# Nanobody design against an Oscillospiraceae RNA-binding protein

A helical phenylalanine was the landmark of this site on an RNA-binding protein from an Oscillospiraceae bacterium. A second phenylalanine and two aspartates lay close by, and strands bearing hydrophobic side chains flanked them. The binder was a nanobody of 125 residues. All structures were computed, and every statement about binding came from a prediction of the interface rather than a measurement.

Target sequence: MAENRFLTYKDKPIVKCGKEIYYGDMSEPYVVRFNILSTKKEGDATIPEKVSVELLKSDTQLPEKERVSKNTVKDSFFDALDVGFIWLERALKS

Starting nanobody: QVQLQESGGGLVQAGGSLRLSCAASGRTDSISTIGWFRQAPGKEREFVAAIAFLVDLTKYVDSVKGRFTISRDNSKNTVYLEMNSLKPEDTAVYYCGAALKITRRWGSAPVYAYWGQGTQVTVSS

Here is the predicted structure of the unmutated complex.
């Protein structure tokens, strides 16, 4: 088997595709998508400020607006990750 | 398997500058974060700065903010620590570490799975 090349957060794969970040496995019924909507300065660094979270149906044949099951905006990347984890866990459980 | 090698340490007078390099090799596509830590004799290893690769998020210990800058050159698999306005209390062996998992605890040494051998920085008064 090929080795897993994906970074993980709480044992689920996460990957940046262009400007979008995908969390979860596309072979499952749902995944999460993040977008960095704004950034801020912290010292010399530019860090994410507002991050969108979308719970998506994995079926790419659906229109985009039908794929989006839930969405929100968080004020930090790690808060967005945790919301994404919770939403994905619940969606895959049911 | 990830290998890390630090370079760029040395002796410098207070107020001077140094640039440290952390060159990564091996399975570098599995690295989520590179962090710099330092250890003075008789002290515990202390967090200095880190850069998380997914979104280029950076973090610094308060005592180095405004003086140190962490940056990354993807084409060379290298992370840099630019150290300016150096003080005698910055004297330490500097280590880079690599973490494979994304975590809020990226300022904590135990989350780093791989380490370099260290480079000595000595700041004379």
């Amino acid at each position: 088997m090929a080795e897993n090349r994906f970074l993980t957060y709480k044992d689920k794969p996460i990957v940046k595709c262009g400007k979008e970040i995908y969390y979860g496995d596309m072979s499952e019924p749902y995944v999460v998508r993040f977008n960095i909507l704004s950034t801020k300065k912290e010292g010399d660094a530019t860090i994410p400020e507002k991050v969108s979270v979308e719970l998506l149906k994995s079926d790419t044949q659906l229109p985009e607006k039908e794929r989006v099951s839930k969405n929100t905006v968080k004020d930090s990347f790690f808060d967005a990750l945790d919301v994404g984890f919770i939403w994905l866990e619940r969606a895959l459980k049911s | 398997q990830v290998q890390l090698q630090e370079s760029g340490g040395g002796l410098v007078q207070a107020g001077g500058s140094l640039r440290l390099s952390c060159a990564a090799s091996g399975r570098t596509d599995s690295i989520s974060t590179i962090g710099w830590f330092r250890q003075a004799p008789g002290k515990e290893r202390e967090f200095v700065a880190a850069i998380a690769f997914l979104v280029d998020l950076t973090k610094y210990v308060d005592s180095v903010k405004g003086r140190f800058t962490i940056s990354r050159d993807n084409s060379k698999n290298t992370v840099y620590l630019e150290m300016n306005s150096l003080k005698p209390e910055d004297t330490a062996v500097y280590y880079c570490g690599a973490a494979l998992k994304i975590t809020r605890r990226w300022g904590s040494a135990p989350v780093y799975a791989y380490w370099g051998q260290g480079t000595q920085v000595t700041v004379s008064s």

Numbering ran sequentially along each chain, with no antibody scheme. Each candidate added nanobody mutations to the best design so far, called the reference, and was compared with it.

Candidate 1. S32A changed a CDR1 serine that grazed target Leu7, and P110N changed a CDR3 proline with no steady contact. Predicted affinity turned out higher, and both mutations entered the reference. Ala32 still only grazed the leucine and Asn110 made no lasting contact, so the interface did not explain the gain.

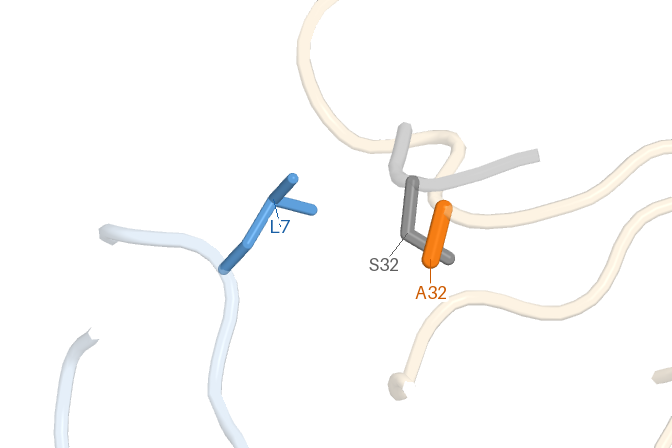
S32A beside target Leu7, with the old side chain gray, the new one orange and target residues blue. Dashes in these pictures mark polar contacts in a single prediction; the discussion ignores those that don't recur across predictions.

Candidate 2. S30I replaced a CDR1 serine that brushed target Leu7, and A52F replaced a CDR2 alanine with no steady partner. This variant was predicted to bind better and became the reference. Ile30 lightly touched target Arg5 and Leu7, while Phe52 lay against target Phe78. Binder Leu54 traded target Phe77 for Val15. The new aromatic pairing plausibly buried more hydrophobic surface, although the two mutations were not separated.

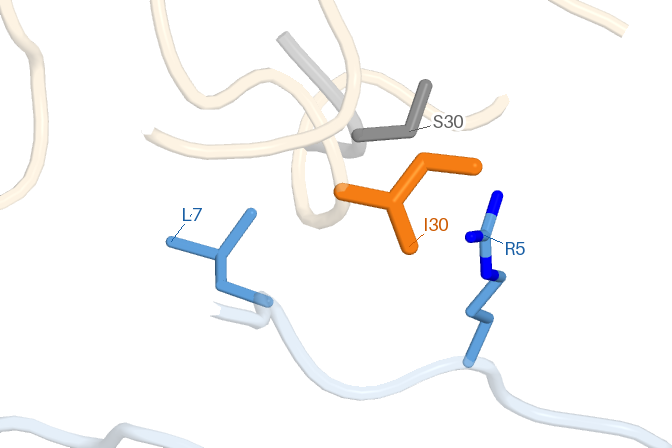
S30I near target Arg5 and Leu7.

Candidate 3. A32F enlarged the alanine beside target Leu7, and T58V altered a CDR2 threonine that skimmed target Glu42, Ala45 and Ile47. Grafting these onto the reference greatly loosened its predicted grip, and they were dropped. Phe32 reached target Leu7 and Phe78, and Val58 rested on Ala45. However, binder Ile102 lost its backbone hydrogen bond to target Thr8, and binder Leu54 left target Val15 and Lys16 for Ile21. The large ring may have pushed neighboring loops out of place.

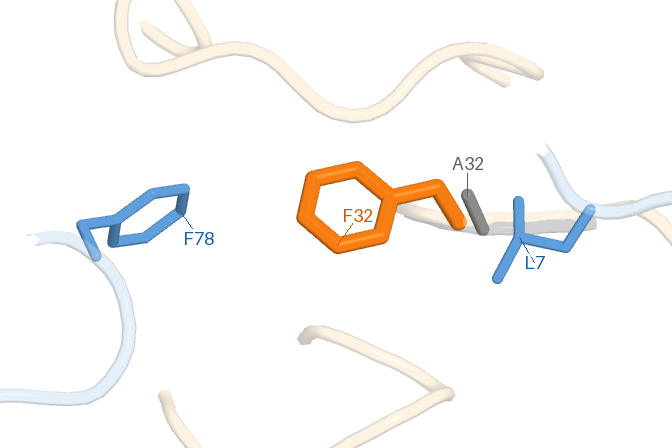
A32F with target Leu7 and Phe78.

Candidate 4. V55A shortened a CDR2 valine nestled against target Ile36, Pro48 and Phe77. R104Y replaced a CDR3 arginine that lay along target Phe78, hydrogen-bonded to its backbone and formed salt bridges with Asp79 and Asp82. The computed result was far weaker binding, so the reference stood. The complex could not be modelled with confidence, leaving no new contacts to read. Removing hydrophobic bulk and a positive charge together probably undermined two anchors.

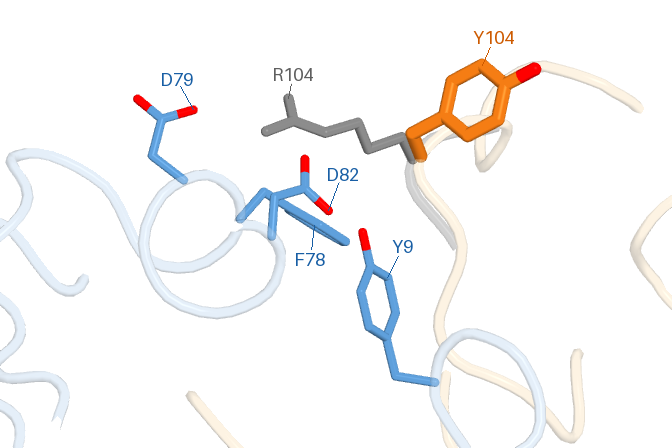
R104Y laid onto the earlier design's pose, near target Tyr9, Phe78, Asp79 and Asp82.

Candidate 5. A32L changed the alanine next to target Leu7, and L57Y changed a CDR2 leucine touching target Ile47, Pro48 and Phe78. The substitutions reduced predicted affinity and were not kept. Leu32 met target Leu7 and Tyr9, Tyr57 held only Ile47 and Pro48, and the nanobody shifted. Binder Asp29 took over hydrogen bonding to target Thr8 from binder Ile102, which also left target Tyr9. Binder Arg104 lost its bond to the target Phe78 backbone. The extra bulk seemed to fit only at the expense of CDR3.

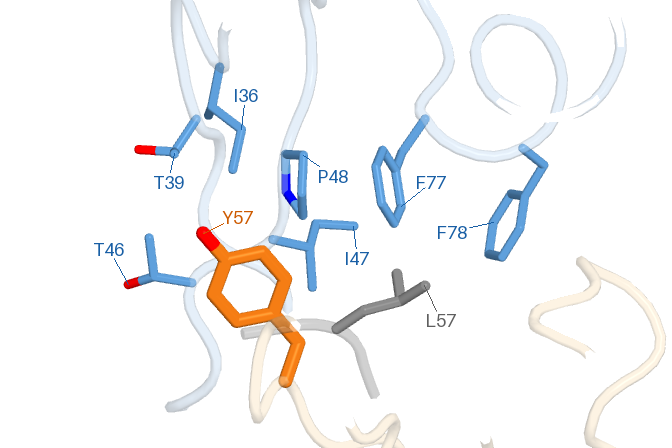
L57Y among target Ile47, Pro48, Phe77 and Phe78.

Candidate 6. Both mutations fell in CDR3: L100T at a leucine grazing target Arg5 and Leu7, and W106F at a tryptophan resting on target Phe78. The pair was expected to strengthen the complex and joined the reference. Thr100 had no steady partner, and Phe106 kept the aromatic contact. Binder Phe52 and Leu54 both gained target Phe77, though Leu54 released target Val15 and binder Ile102 lost its bond to target Thr8. The smaller side chains may have let CDR2 settle closer to the two target rings.

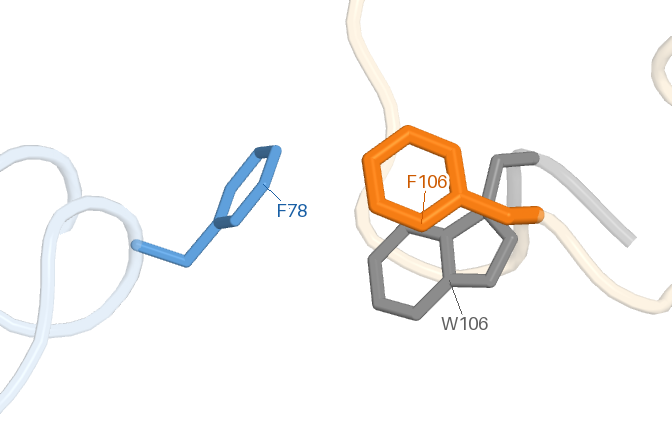
W106F against target Phe78.

Candidate 7. I31K changed a CDR1 isoleucine at the fringe of target Leu7, and F106Y added a hydroxyl to the ring touching target Phe78. Predicted affinity came out lower, and neither was retained. Both new residues kept those contacts and binder Ile102 regained its bond to target Thr8, but binder Phe52 lost target Phe77. Added polarity beside hydrophobic surface was a possible cause.

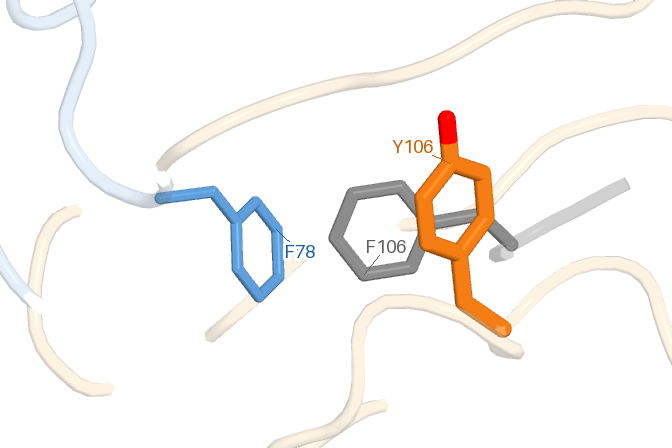
F106Y against target Phe78.

Candidate 8. T33S trimmed a CDR1 threonine with no regular contact, and L57E put an acid in place of the leucine touching target Phe78. The variant was predicted to bind about as well, and the reference stayed. Ser33 remained unengaged, Glu57 lay against target Ile47 and Pro48, and binder Ile102 lost target Phe78. Position 57 was perhaps exposed enough for a flexible side chain to keep its charge in water.

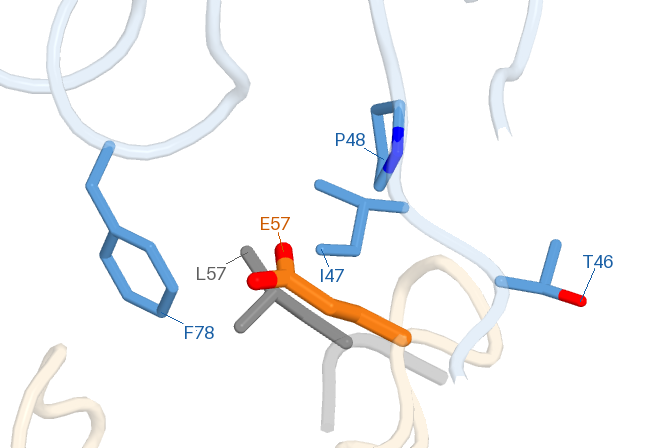
L57E near target Thr46, Ile47, Pro48 and Phe78.

Candidate 9. F52I removed the ring spanning target Phe77 and Phe78, and D56V replaced a CDR2 aspartate that brushed target Thr46. Adding them loosened the modelled grip, so both were discarded. Ile52 reached only target Phe78, and Val56 skimmed Thr46 and Ile47. Gains elsewhere, including binder Leu57 against target Phe77 and a salt bridge from binder Lys101 to target Asp11, did not compensate. Isoleucine was likely too short to cover both rings.

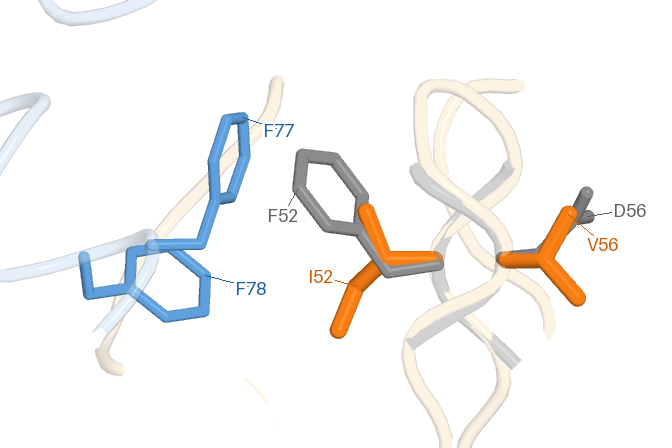
F52I and D56V, with target Phe77 and Phe78.

Candidate 10. L54P replaced the CDR2 leucine seated among target Ile14, Lys16, Ile21 and Phe77, and T58N replaced the threonine grazing target Ala45 and Ile47. Computed binding was much weaker, and the reference was unchanged. Pro54 touched only target Leu7, Asn58 met Ala45, and binder Ile102 moved from target Phe78 to Ile14. Proline probably left the hydrophobic hollow unfilled and may also have bent the loop.

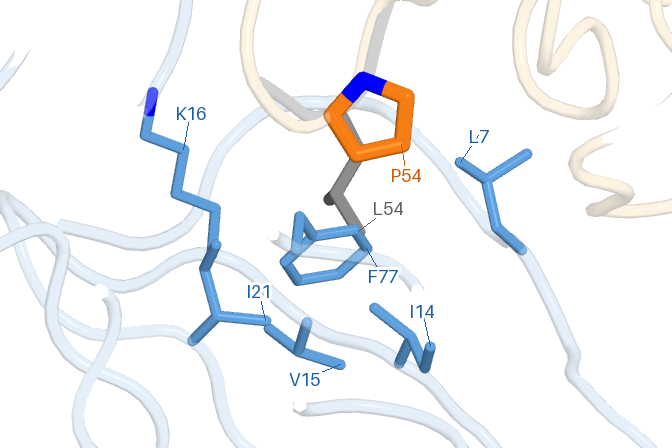
L54P with target Leu7, Ile14, Lys16, Ile21 and Phe77.

Candidate 11. D56E lengthened the aspartate near target Thr46. R104K swapped the arginine engaging target Phe78, Asp79 and Asp82 for another base. These substitutions sharply reduced predicted affinity and were set aside. Glu56 brushed target Thr46, Ile47 and Pro48. Lys104 kept the contact with target Phe78 and the Asp82 salt bridge, but lost the Asp79 bridge and the backbone hydrogen bond. Binder Phe52 also left target Phe77. Charge alone appeared insufficient, since a single amine cannot bond in as many directions as arginine's guanidinium group.

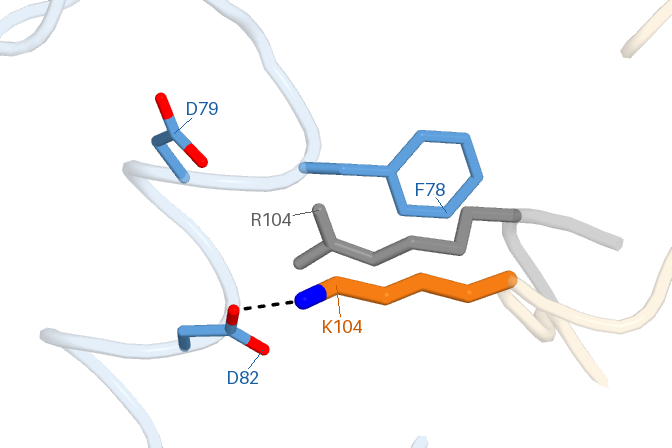
R104K with target Phe78, Asp79 and Asp82.

Candidate 12. D29S changed a CDR1 aspartate lightly touching target Arg5 and Leu7, and I102K changed the CDR3 isoleucine lying against target Tyr9 and Phe78. The pair was expected to weaken the complex severely and was not carried forward. No reliable binding arrangement emerged. Placing a charge between two aromatic rings was the likelier cause, because it would have to shed water there.

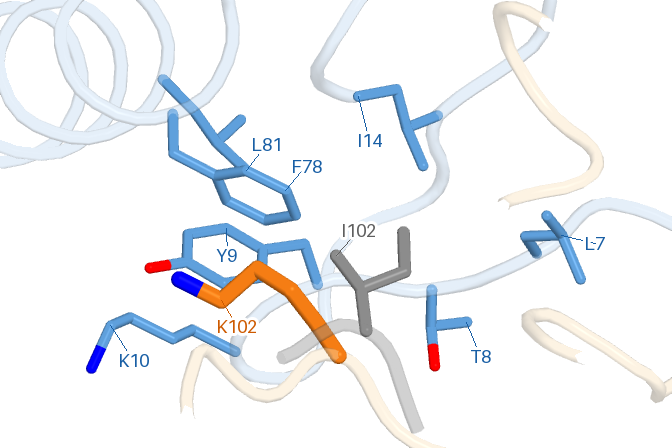
I102K laid onto the earlier design's pose, near target Tyr9, Ile14, Phe78 and Leu81.

Candidate 13. A32V enlarged the alanine, by now resting against target Leu7, and R104Y again replaced the arginine bound to target Phe78, Asp79 and Asp82. Predicted affinity turned out far lower, and the reference held. Val32 kept its contact, while Tyr104 touched target Phe78 without the hydrogen bond or either salt bridge. Binder Arg27 also came near the like-charged target Arg5. With binder Val55 intact this time, the result cast further suspicion on the loss of Arg104.

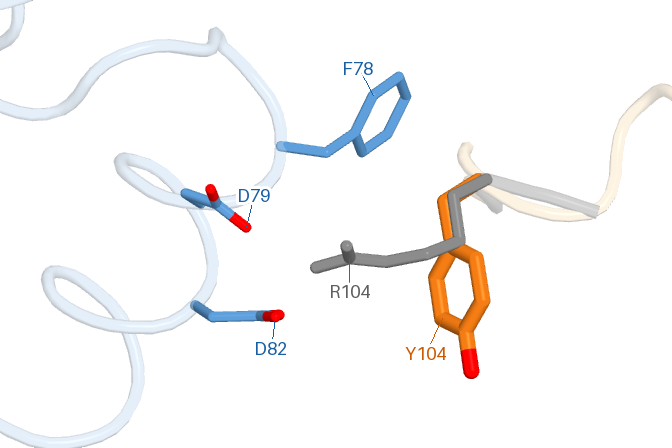
R104Y beside target Phe78, Asp79 and Asp82.

Candidate 14. A32S and F52A restored the starting residues at the positions touching target Leu7 and the Phe77–Phe78 pair, respectively. The variant was predicted to bind much worse and was dropped. Ser32 merely grazed the leucine, and Ala52 had no steady contact. Together with candidates 2 and 9, this suggested that the ring at position 52 mattered, though the serine could have shared the cost.

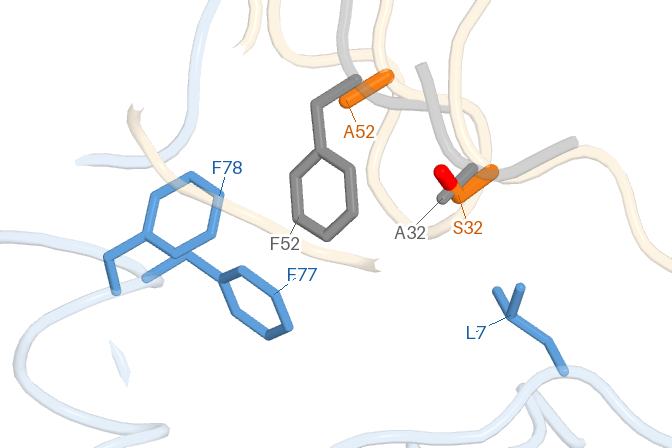
F52A and A32S, with target Leu7, Phe77 and Phe78.

Candidate 15. D56N neutralized the aspartate beside target Thr46, and R104V replaced the arginine reaching target Phe78, Asp79 and Asp82. On the reference they loosened the predicted grip considerably, and neither was kept. Asn56 hydrogen-bonded to the target Thr46 backbone, Val104 touched only Phe78, and binder Phe52 lost target Phe77. New polar links from binder Lys101 to target Asp11 and binder Ile102 to target Thr8 apparently could not replace those of the arginine.

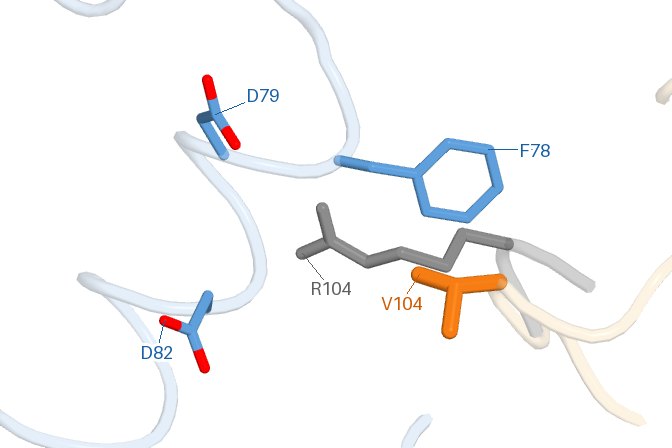
R104V with target Phe78, Asp79 and Asp82.

Candidate 16. D29F replaced the aspartate skimming target Arg5 and Leu7, and R104H replaced the arginine paired with target Phe78, Asp79 and Asp82. The calculation gave weaker binding, so the reference remained. Phe29 lay against target Arg5, and His104 kept only the ring contact with Phe78. Histidine, shorter and mostly uncharged, presumably could not engage the acids. The contacts did not explain why this loss was milder than with lysine.

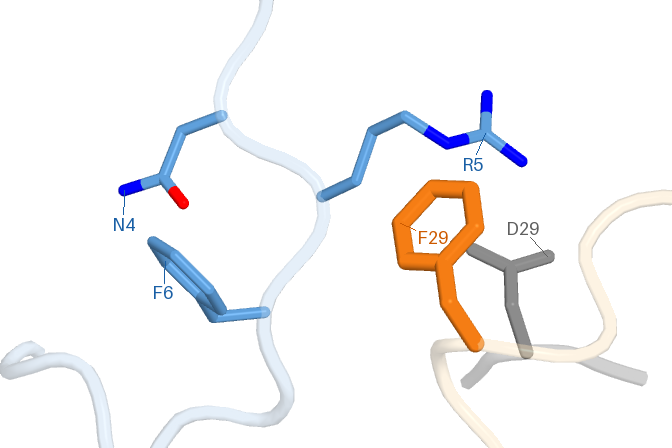
D29F near target Asn4, Arg5 and Phe6.

Candidate 17. L54F changed the leucine among target Ile14, Lys16, Ile21 and Phe77, and V55P changed the valine against target Ile36, Pro48 and Phe77. The substitutions greatly reduced predicted affinity and were discarded. Phe54 traded target Phe77 for Leu7, and Pro55 lost Ile36. Binder Phe52 left target Phe77, and binder Phe106 left target Phe78. Both mutations kept the loop hydrophobic, so altered shape was the probable problem.

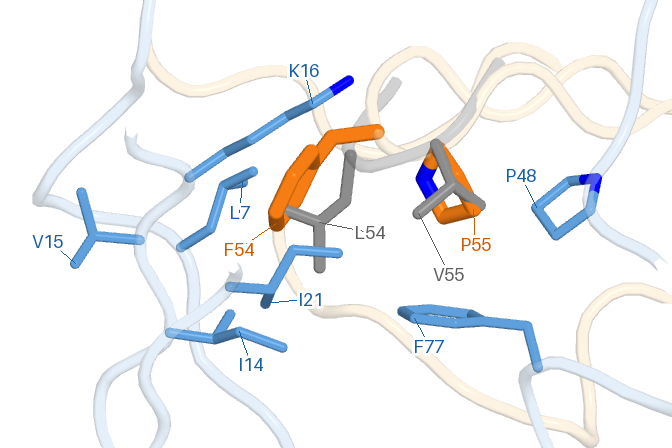
L54F and V55P, with target Leu7, Ile14, Lys16, Ile21, Pro48 and Phe77.

Candidate 18. T58V changed the threonine grazing target Ala45 and Ile47, and R104H again replaced the arginine bound to target Phe78, Asp79 and Asp82. They were expected to weaken the complex and were not adopted. Val58 met target Glu42 and Ala45, and binder Lys65 formed a salt bridge with target Glu42, but His104 touched only Phe78. The matching outcome in candidate 16 pointed to their shared mutation.

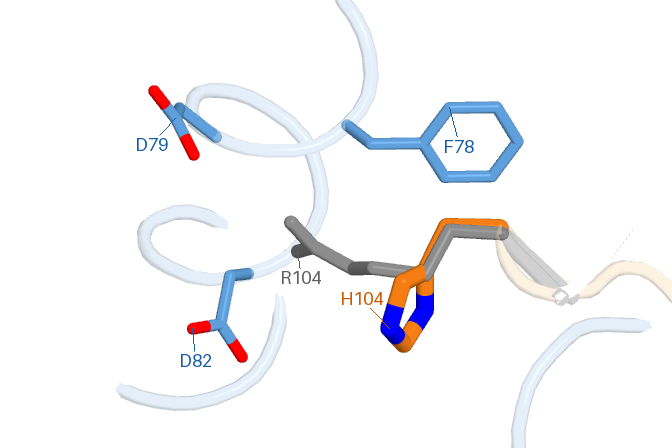
R104H with target Phe78, Asp79 and Asp82.

Candidate 6 was the best design overall, carrying S30I, S32A, A52F, L100T, W106F and P110N. Its interface was modelled confidently, and its predicted binding was far better than that of the starting nanobody.

Final nanobody: QVQLQESGGGLVQAGGSLRLSCAASGRTDIIATIGWFRQAPGKEREFVAAIFFLVDLTKYVDSVKGRFTISRDNSKNTVYLEMNSLKPEDTAVYYCGAATKITRRFGSANVYAYWGQGTQVTVSS

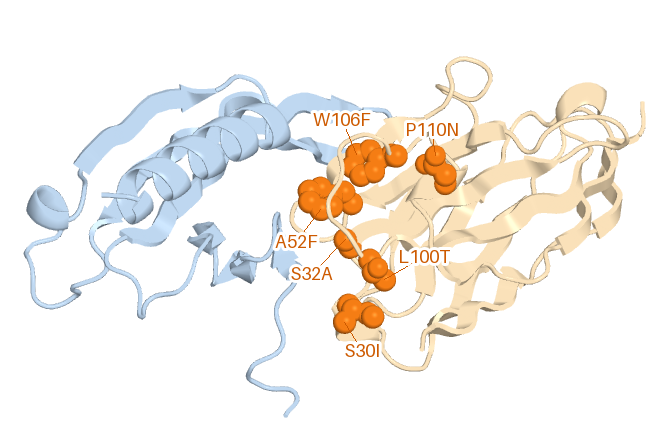
The final complex, with the target pale blue, the binder pale orange and side chains that differ from the start as orange spheres.

Mutations always came in pairs, so preferences at single positions were inferred. The predictions favored a hydrophobic enclosure around target Phe78, built from binder Phe52, Leu57, Ile102 and Phe106, with Phe52 also reaching target Phe77. They favored arginine at binder position 104, where it bridged target Asp79 and Asp82 and bonded to the Phe78 backbone. Every candidate that replaced it fared worse, even with lysine.

Along the target's strands, the predictions favored branched aliphatic side chains: binder Leu54 against target Ile14, Lys16 and Ile21, and binder Val55 against target Ile36 and Pro48, both also touching Phe77. Small, nonpolar alanine suited binder position 32 beside target Leu7, while position 57 tolerated glutamate. They disfavored designs with bulk at 32, a smaller residue at 52, proline at 54 or 55, lysine at 102 or a hydroxyl on the ring at 106. Extra polar contacts around the rim did not make up for disturbing these central positions.